# Designing a minibinder for a UspA domain

The binder covers an exposed strand edge, a neighbouring helix and a proline-rich loop on its target, a UspA domain protein from Patulibacter. All structures and binding outcomes here come from computation, and none has been measured.

Target: MFQQILVGCDHGPGTVDAVRLATELALLGDATELVLVHAYPPAPTRFGRRGKEEELDSALHGEGMELLERLRDELPSELHARTELLSLPVSSPAYALHDLASGRDADLIVVGPAQHGPVGRLLLGSESVGIVHGAPCPVAIPPRSHGQAHSADATRAIGAIGVGYDGSDVSDEAAALAAKLAIAQGRALEVIGVAEIIVWPPTPGGVAPVPVDPLLLERQVGELLDERIATLPAEARARAVALHGSAVDALVERSTELHLLVVGSRDYGPLRHVLLGSVSRPVLDRANCPVLVVPRSIEPDVAA

Starting binder: RRWRRSLADIEATIRLLQSRDADGRLVNVVLITEPGGPGSFGVAAFAIESDADVERALAQVRDYLRERARQR

This is the structural model for those sequences.
Amino acid sequence: MFQQILVGCDHGPGTVDAVRLATELALLGDATELVLVHAYPPAPTRFGRRGKEEELDSALHGEGMELLERLRDELPSELHARTELLSLPVSSPAYALHDLASGRDADLIVVGPAQHGPVGRLLLGSESVGIVHGAPCPVAIPPRSHGQAHSADATRAIGAIGVGYDGSDVSDEAAALAAKLAIAQGRALEVIGVAEIIVWPPTPGGVAPVPVDPLLLERQVGELLDERIATLPAEARARAVALHGSAVDALVERSTELHLLVVGSRDYGPLRHVLLGSVSRPVLDRANCPVLVVPRSIEPDVAA
Amino acid sequence: RRWRRSLADIEATIRLLQSRDADGRLVNVVLITEPGGPGSFGVAAFAIESDADVERALAQVRDYLRERARQR
């Protein structure tokens, strides 16, 4: 499972959601470490540091530590000895988390949803987008909680782990991680693939496209999903879920029944970093369960 | 029959199969399935009447995939 999980913490209510998700994931392993990270902008240094700027920096550091100590105090007692608190003088939370993740070989970053927007849905704020995009390791984001967390918790308690699969190398990596998570939690795995009809432009002298029965499309996708499933551990209890239509809409709808949705990042661009694209970004904005995004690997076995 | 094509980091599965048209007649179809993003498979189908139609459909798909890869 994960060895080190970084949690982006601020004073917003989304931090509670992030810490809760991180706690759940940390408890899958006996030795998993949590690092609660708060970033605050350092005082300006236009003329070098002066006493007033140093006092402000000390106050900001102290406020950060108070926040992190409160969050740690609410953790299950098992995690107290495995939790580190970092209040850092860095203007960019994204830079702080990415630099820490790289320097420590962290396995996961957890960040909270935006504090504004529909309750029960995942919505990225501007800082969270910056943290997710470009991350050097997987990133998990929970949906914003509501006063009716009881109903949402009950659905998640019985839900499967889902993974969005499209046959790419990054989706193969996402499926492998999702299978490990399913096994560790004693949950079934849904390998989800969505058949999207390509709108084909007219081609002079070409062959005309034809409509086909959506069930034929789902069956063909389902065969590709079954091929991947045959290579996953039997303990994951994986099953194919072939759908059709808009991939974003289908994944968002499916997320209402899932414990966790795992998706790969965009398949090209800078290696070893999470890249948000036309499917992953809207899914992260709309999902009804926590979403875990897996970056593309360069060489064998980048840490999960 | 199934082929895999790698084109600008896009791999497509191409299948030749039979389907029924609106009148219930069997038609030969080239079905093309490609990765469309996380959890998404892009799917298109083309009716074919000859081996030449298969080659034309494959050329059209290659051109489409190259254009789409350049656009994102």

Residues numbered up to 72 are the binder's; all higher numbers are the target's. Each design is built on the best design so far and compared with it.

## Glycine 42 to lysine, glutamine 60 to arginine

Q: Strand residue Gly42 grazes Glu196 and Ile198, while helical Gln60 hydrogen-bonds to Val207's backbone. What do two positive charges do?

A: The design outperforms the start in silico, and both edits carry forward. Lys42 forms a salt bridge with Glu196 and rests on Ile198, while Arg60 only brushes Trp200. Charge pairing may help, though neither edit is tested alone.

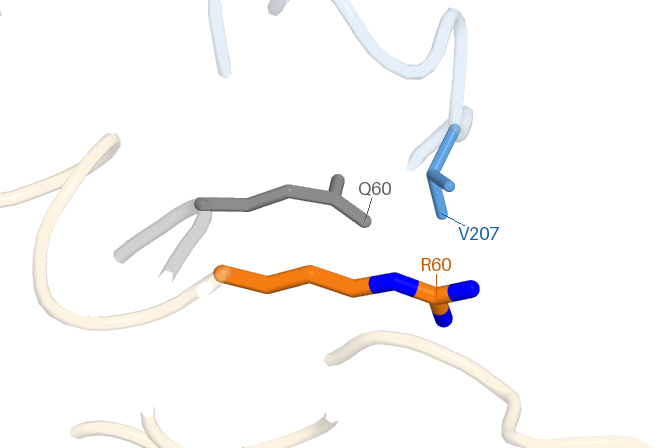
Glutamine 60 to arginine near Val207, old binder overlaid on the new pose (old side chain gray, new orange, target blue). In every panel, a dashed line is a polar contact in that particular model; the text follows the consensus of the predictions, so the two can differ.

## Valine 43 to methionine, alanine 44 to leucine

Q: On the strand that pairs with the target, Val43 touches Ala195 and Leu217, and Ala44 touches Trp200. Does more hydrophobic bulk matter?

A: It is predicted to be harmless, without benefit, and is not kept. Met43 reaches Val221 and Leu44 reaches Ile198, but Ile32 and Phe46 lose Trp200, perhaps cancelling the gain.

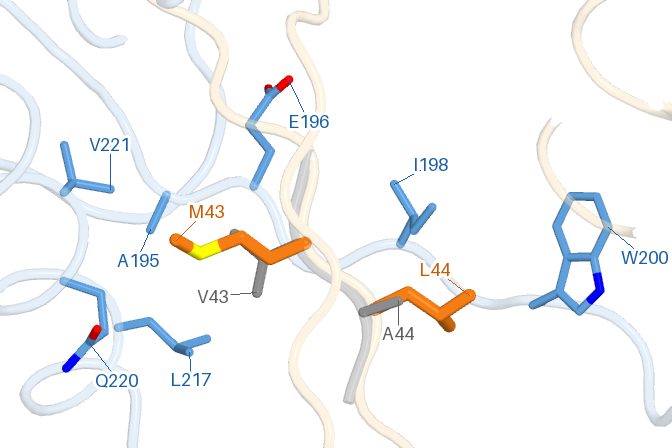
Valine 43 to methionine and alanine 44 to leucine, near Trp200 and Val221.

## Serine 40 to arginine, valine 43 to isoleucine

Q: Along that strand, Ser40 hydrogen-bonds to Glu196 and Val43 meets Leu217. What happens when both grow?

A: The design ties in silico and is set aside. Ile43 keeps valine's contacts. Arg40 gains a salt bridge with Glu196, possibly offset by the cost of immobilizing a long side chain.

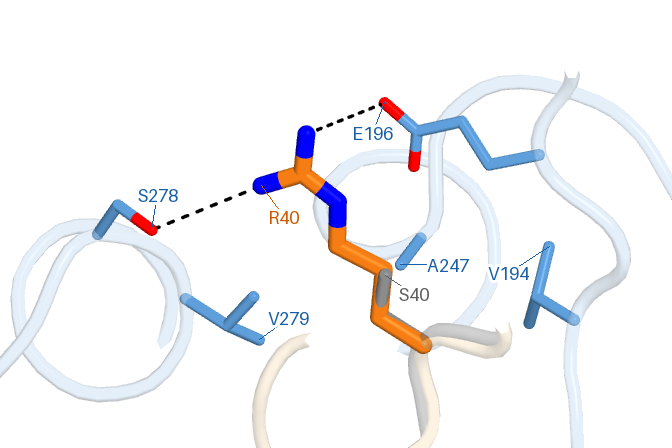
Serine 40 to arginine, near Glu196, Ala247 and Ser278.

## Arginine 2 to tryptophan, arginine 15 to tyrosine, phenylalanine 41 to threonine, arginine 72 to methionine

Q: These arginines pair with Glu227, Glu223 and Asp267, respectively. Phe41 sits between the target's strand and helix, touching Gly193, Val221 and Leu224. How do the replacements fare?

A: They underperform heavily in silico and are dropped. Those salt bridges vanish, and Thr41's side chain reaches only Val221. Lost charge pairing and an underfilled pocket could both contribute.

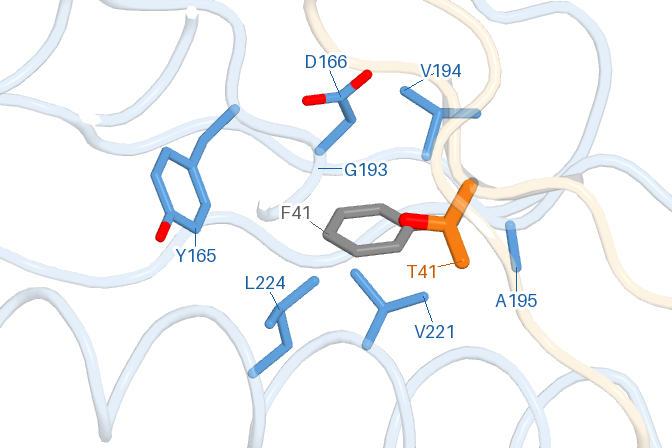
Phenylalanine 41 to threonine, near Tyr165, Val221 and Leu224.

## Proline 38 to glutamine, serine 40 to histidine

Q: Loop residue Pro38 nestles against Gly164, Val263 and Val279, and Ser40 bonds to Glu196. Do larger polar groups suit them?

A: The pair is predicted to be harmful and is discarded. Gln38 hydrogen-bonds to the backbone from Gly277 to Ser280, and His40 retains Glu196. The new bonds may not repay stripping water from glutamine.

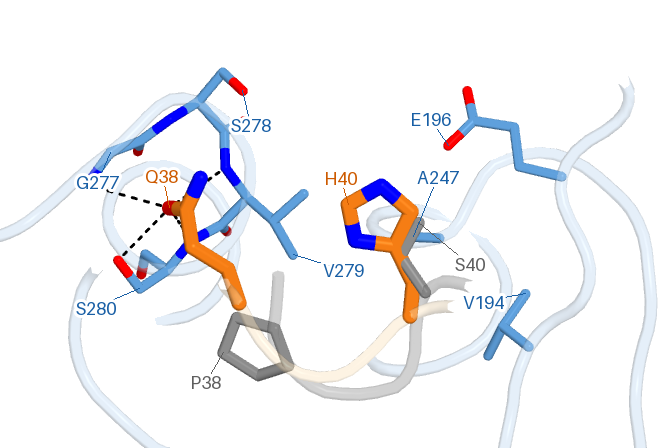
Proline 38 to glutamine and serine 40 to histidine, near Glu196 and Ser280.

## Proline 38 to glutamate, arginine 60 to tyrosine

Q: Pro38 lies against Val263 and Val279, while Arg60 skims Trp200. What about an acid and an aromatic ring?

A: This design underperforms in silico and is not kept. Tyr60 contacts Trp200 and Thr203. Glu38, like glutamine, gains hydrogen bonds but leaves Val263, suggesting that long polar groups fit poorly here.

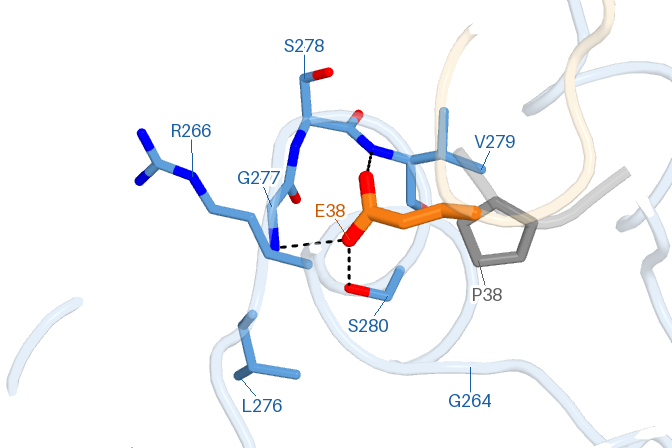
Proline 38 to glutamate, near Arg266, Val279 and Ser280.

## Arginine 15 to asparagine, proline 38 to alanine, phenylalanine 41 to leucine, valine 43 to isoleucine

Q: Arg15 engages Gln220 and Glu223, Pro38 touches Val263, Phe41 fills its pocket, and Val43 meets Leu217. What follows from mostly smaller side chains?

A: The design outperforms by a wide margin in silico, becoming the best design so far. Ala38 retains Val263 and bonds through its backbone to Asp166. Leu41 still touches Val221 and Leu224, and Ile43 preserves valine's contacts. Asn15 gives up Glu223, which Arg2 takes over. An easier fit is plausible, but no single edit can claim the credit.

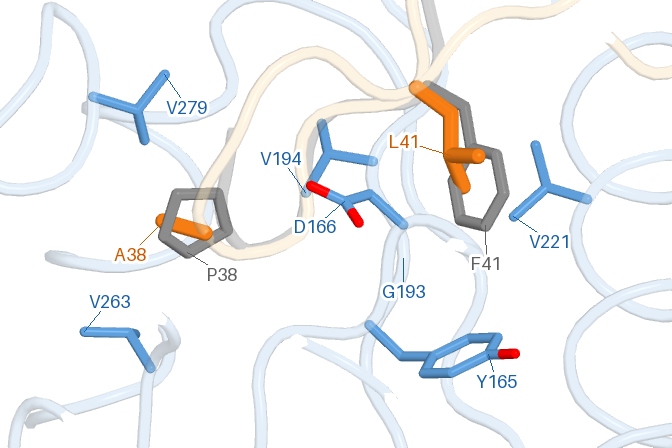
Phenylalanine 41 to leucine and proline 38 to alanine, near Asp166, Val221 and Val263.

## Isoleucine 43 to tyrosine, alanine 45 to leucine

Q: Ile43 rests on Ala195 and Leu217, and Ala45 pairs with Val210's backbone. Is there room for more?

A: Apparently not: the edits are predicted to be very harmful and are rejected. Tyr43 reaches Gln220 and Val221, and Leu45 touches Val212 but loses its backbone bond. Bulk may pry the strand away.

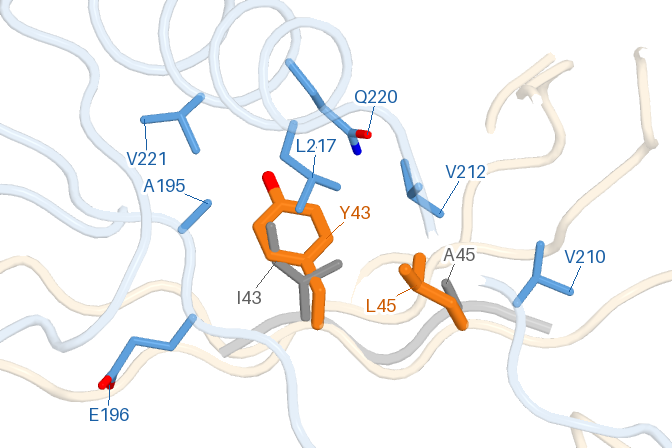
Isoleucine 43 to tyrosine and alanine 45 to leucine, near Val210 and Leu217.

## Arginine 2 to lysine, isoleucine 43 to leucine, alanine 47 to methionine, tyrosine 64 to leucine

Q: Arg2 bridges Glu223 and Glu227, Ile43 touches Leu217, Ala47 bonds to Ala208's backbone, and helical Tyr64 leans on Trp200. Are these residues replaceable?

A: The design badly underperforms in silico and is dropped. Lys2 loses Glu227, while the other three keep their partners. That loss, or leucine's weaker strand preference at 43, may matter, but contacts hardly explain so large a fall.

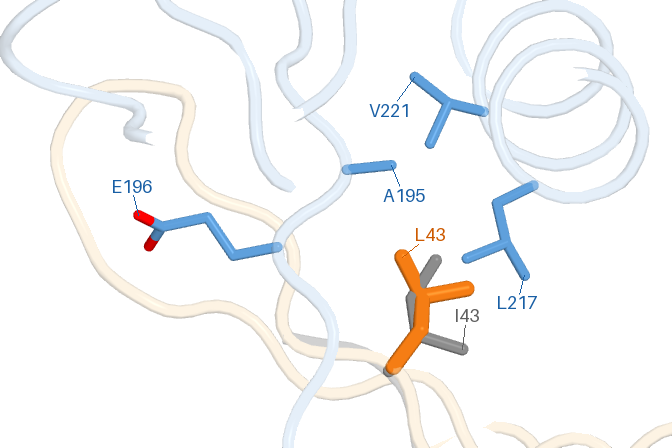
Isoleucine 43 to leucine, near Ala195 and Leu217.

## Serine 19 to leucine, glycine 39 to alanine, serine 40 to aspartate, phenylalanine 46 to tyrosine

Q: Ser19 grazes Val212, Gly39 pairs with Val194, Ser40 bonds to Glu196, and Phe46 lies among Trp200, Val207 and Pro209. What does changing all four do?

A: It is predicted to be very harmful, so none stays. Asp40 faces the like-charged Glu196, and Tyr46 retains only Val207. Repulsion and lost packing probably outweigh new contacts from Leu19 to Val212 and Ala39 to Leu251.

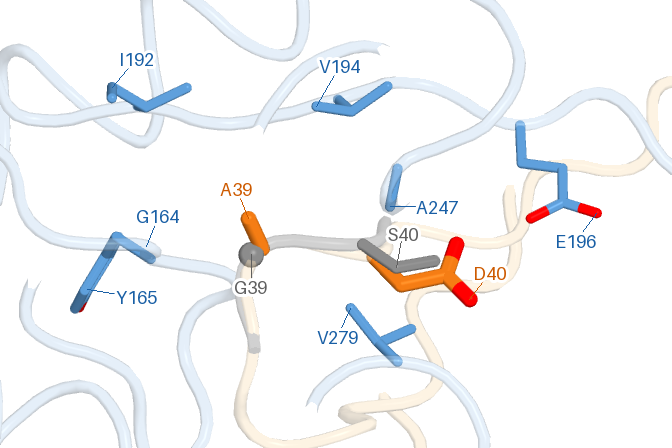
Glycine 39 to alanine and serine 40 to aspartate, near Gly164 and Glu196.

## Leucine 31 to isoleucine, leucine 41 to proline, isoleucine 43 to glutamate, arginine 72 to lysine

Q: Leu31 touches Leu217, and Arg72 touches Tyr268. Leu41 and Ile43 bond backbone to backbone with Val194, Glu196 and Ile198. How does the interface respond?

A: The design underperforms severely in silico and is discarded. It cannot be placed reliably on the target, so its contacts are unknown. Proline lacks the amide hydrogen for strand pairing and glutamate brings charge to a hydrophobic patch, both plausible causes.

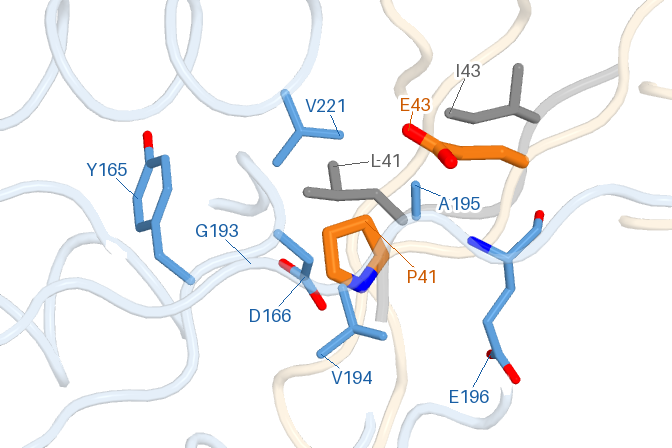
Leucine 41 to proline and isoleucine 43 to glutamate, overlaid on the earlier pose near Val194 and Glu196.

## Tryptophan 3 to tyrosine, serine 19 to alanine

Q: Trp3, on the first strand, has no lasting target contact, and Ser19, on the second, skims Val212 and Leu216. Does trimming them register?

A: The edits are predicted to be harmless but bring no gain and are not kept. Tyr3 stays unengaged and Ala19 brushes Leu216, as befits peripheral positions.

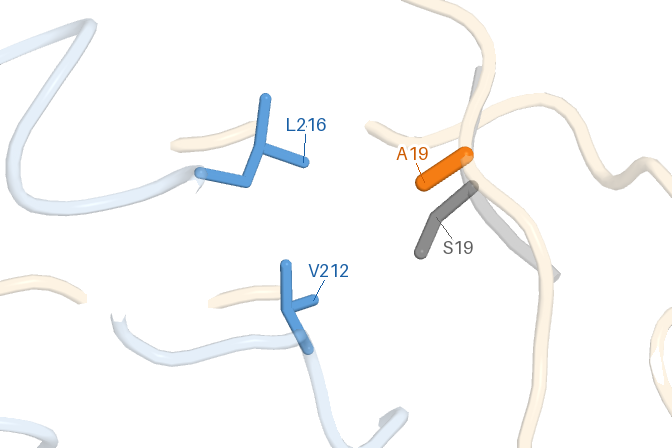
Serine 19 to alanine, near Val212 and Leu216.

## Asparagine 15 to arginine, arginine 60 to glutamine

Q: Asn15 scarcely reaches Gln220, while Arg60 now lies on Trp200 and hydrogen-bonds to Pro201 and Thr203. What if both starting residues return?

A: The reversal underperforms sharply in silico and is rejected. Arg15 regains Gln220 and Glu223, but Arg4 loses its Glu227 salt bridge, and Gln60 shifts to Gly206 and Val207. Either edit could be responsible.

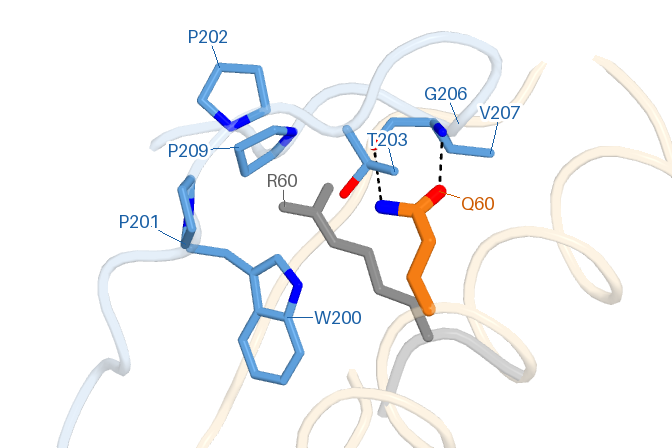
Arginine 60 to glutamine, near Trp200, Thr203 and Val207.

## Leucine 31 to alanine, alanine 45 to phenylalanine, valine 61 to leucine, tyrosine 64 to tryptophan

Q: Leu31 covers Leu217 and Gln220, Ala45 pairs with Val210, and Val61 and Tyr64 touch Trp200. Can bulk be redistributed?

A: This arrangement is predicted to be very harmful and is dropped. Phe45 reaches Leu217, which Ala31 abandons, and Trp64 spreads along the loop as Leu61 leaves Trp200. Arg2 also loses Glu227, suggesting that the larger groups shift the binder.

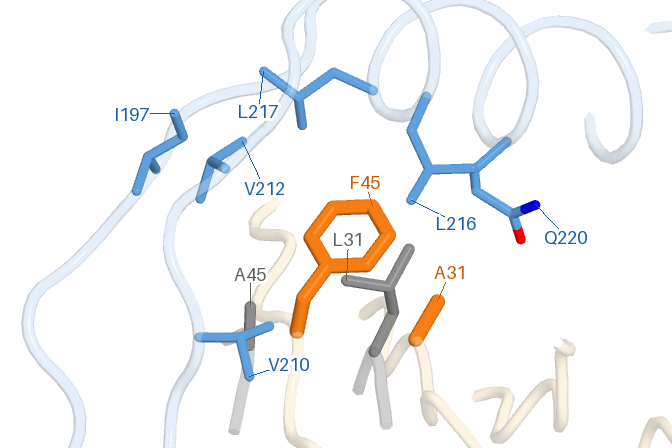
Alanine 45 to phenylalanine and leucine 31 to alanine, near Leu217 and Gln220.

## Threonine 13 to valine, valine 27 to isoleucine

Q: Thr13 grazes Leu224, and Val27 has no stable target partner. How much do two modest strand edits count?

A: The design underperforms greatly in silico and is not kept. Val13 has no lasting contact and Ile27 just reaches Val210, which does not explain the result.

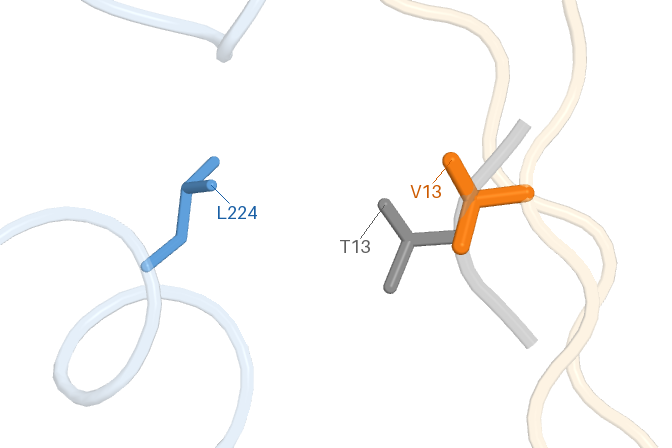
Threonine 13 to valine, near Leu224.

## The final design and what the target wants

The overall best is the seventh design, which far outperforms the start in silico. It carries Lys42 and Arg60 together with Asn15, Ala38, Leu41 and Ile43.

Final binder: RRWRRSLADIEATINLLQSRDADGRLVNVVLITEPGGAGSLKIAAFAIESDADVERALARVRDYLRERARQR

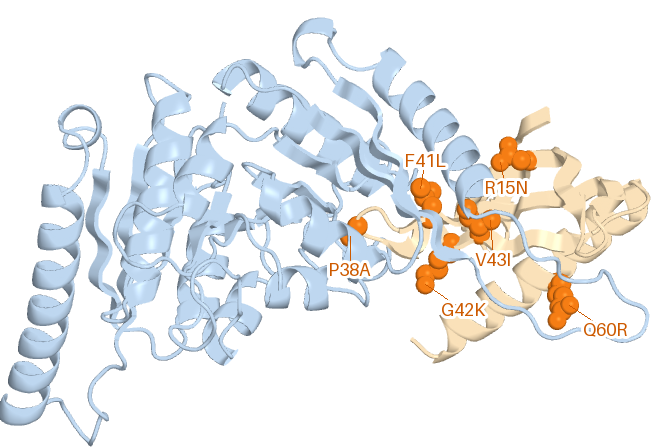
The final complex, target pale blue and binder pale orange, with side chains changed from the start as orange spheres.

The predictions favor a binder whose backbone at 39, 41 and 43 pairs with the target from Val194 to Ile198, and at 45 and 47 with Val210 and Ala208. They favor moderate hydrophobic side chains against the target's helix (Leu31, Leu41, Ile43) and small residues at 38, 39 and 45. Around the target's Trp200, the preferred design places Phe46, Arg60, Val61 and Tyr64, while Arg2 and Arg4 meet the acidic patch of Glu223 and Glu227.

The predictions disfavor long polar groups at 38, acids at 40 or 43, threonine or proline at 41, and bulk at 45, though each warning comes from combined edits. Extra contacts alone do not reliably improve predicted binding.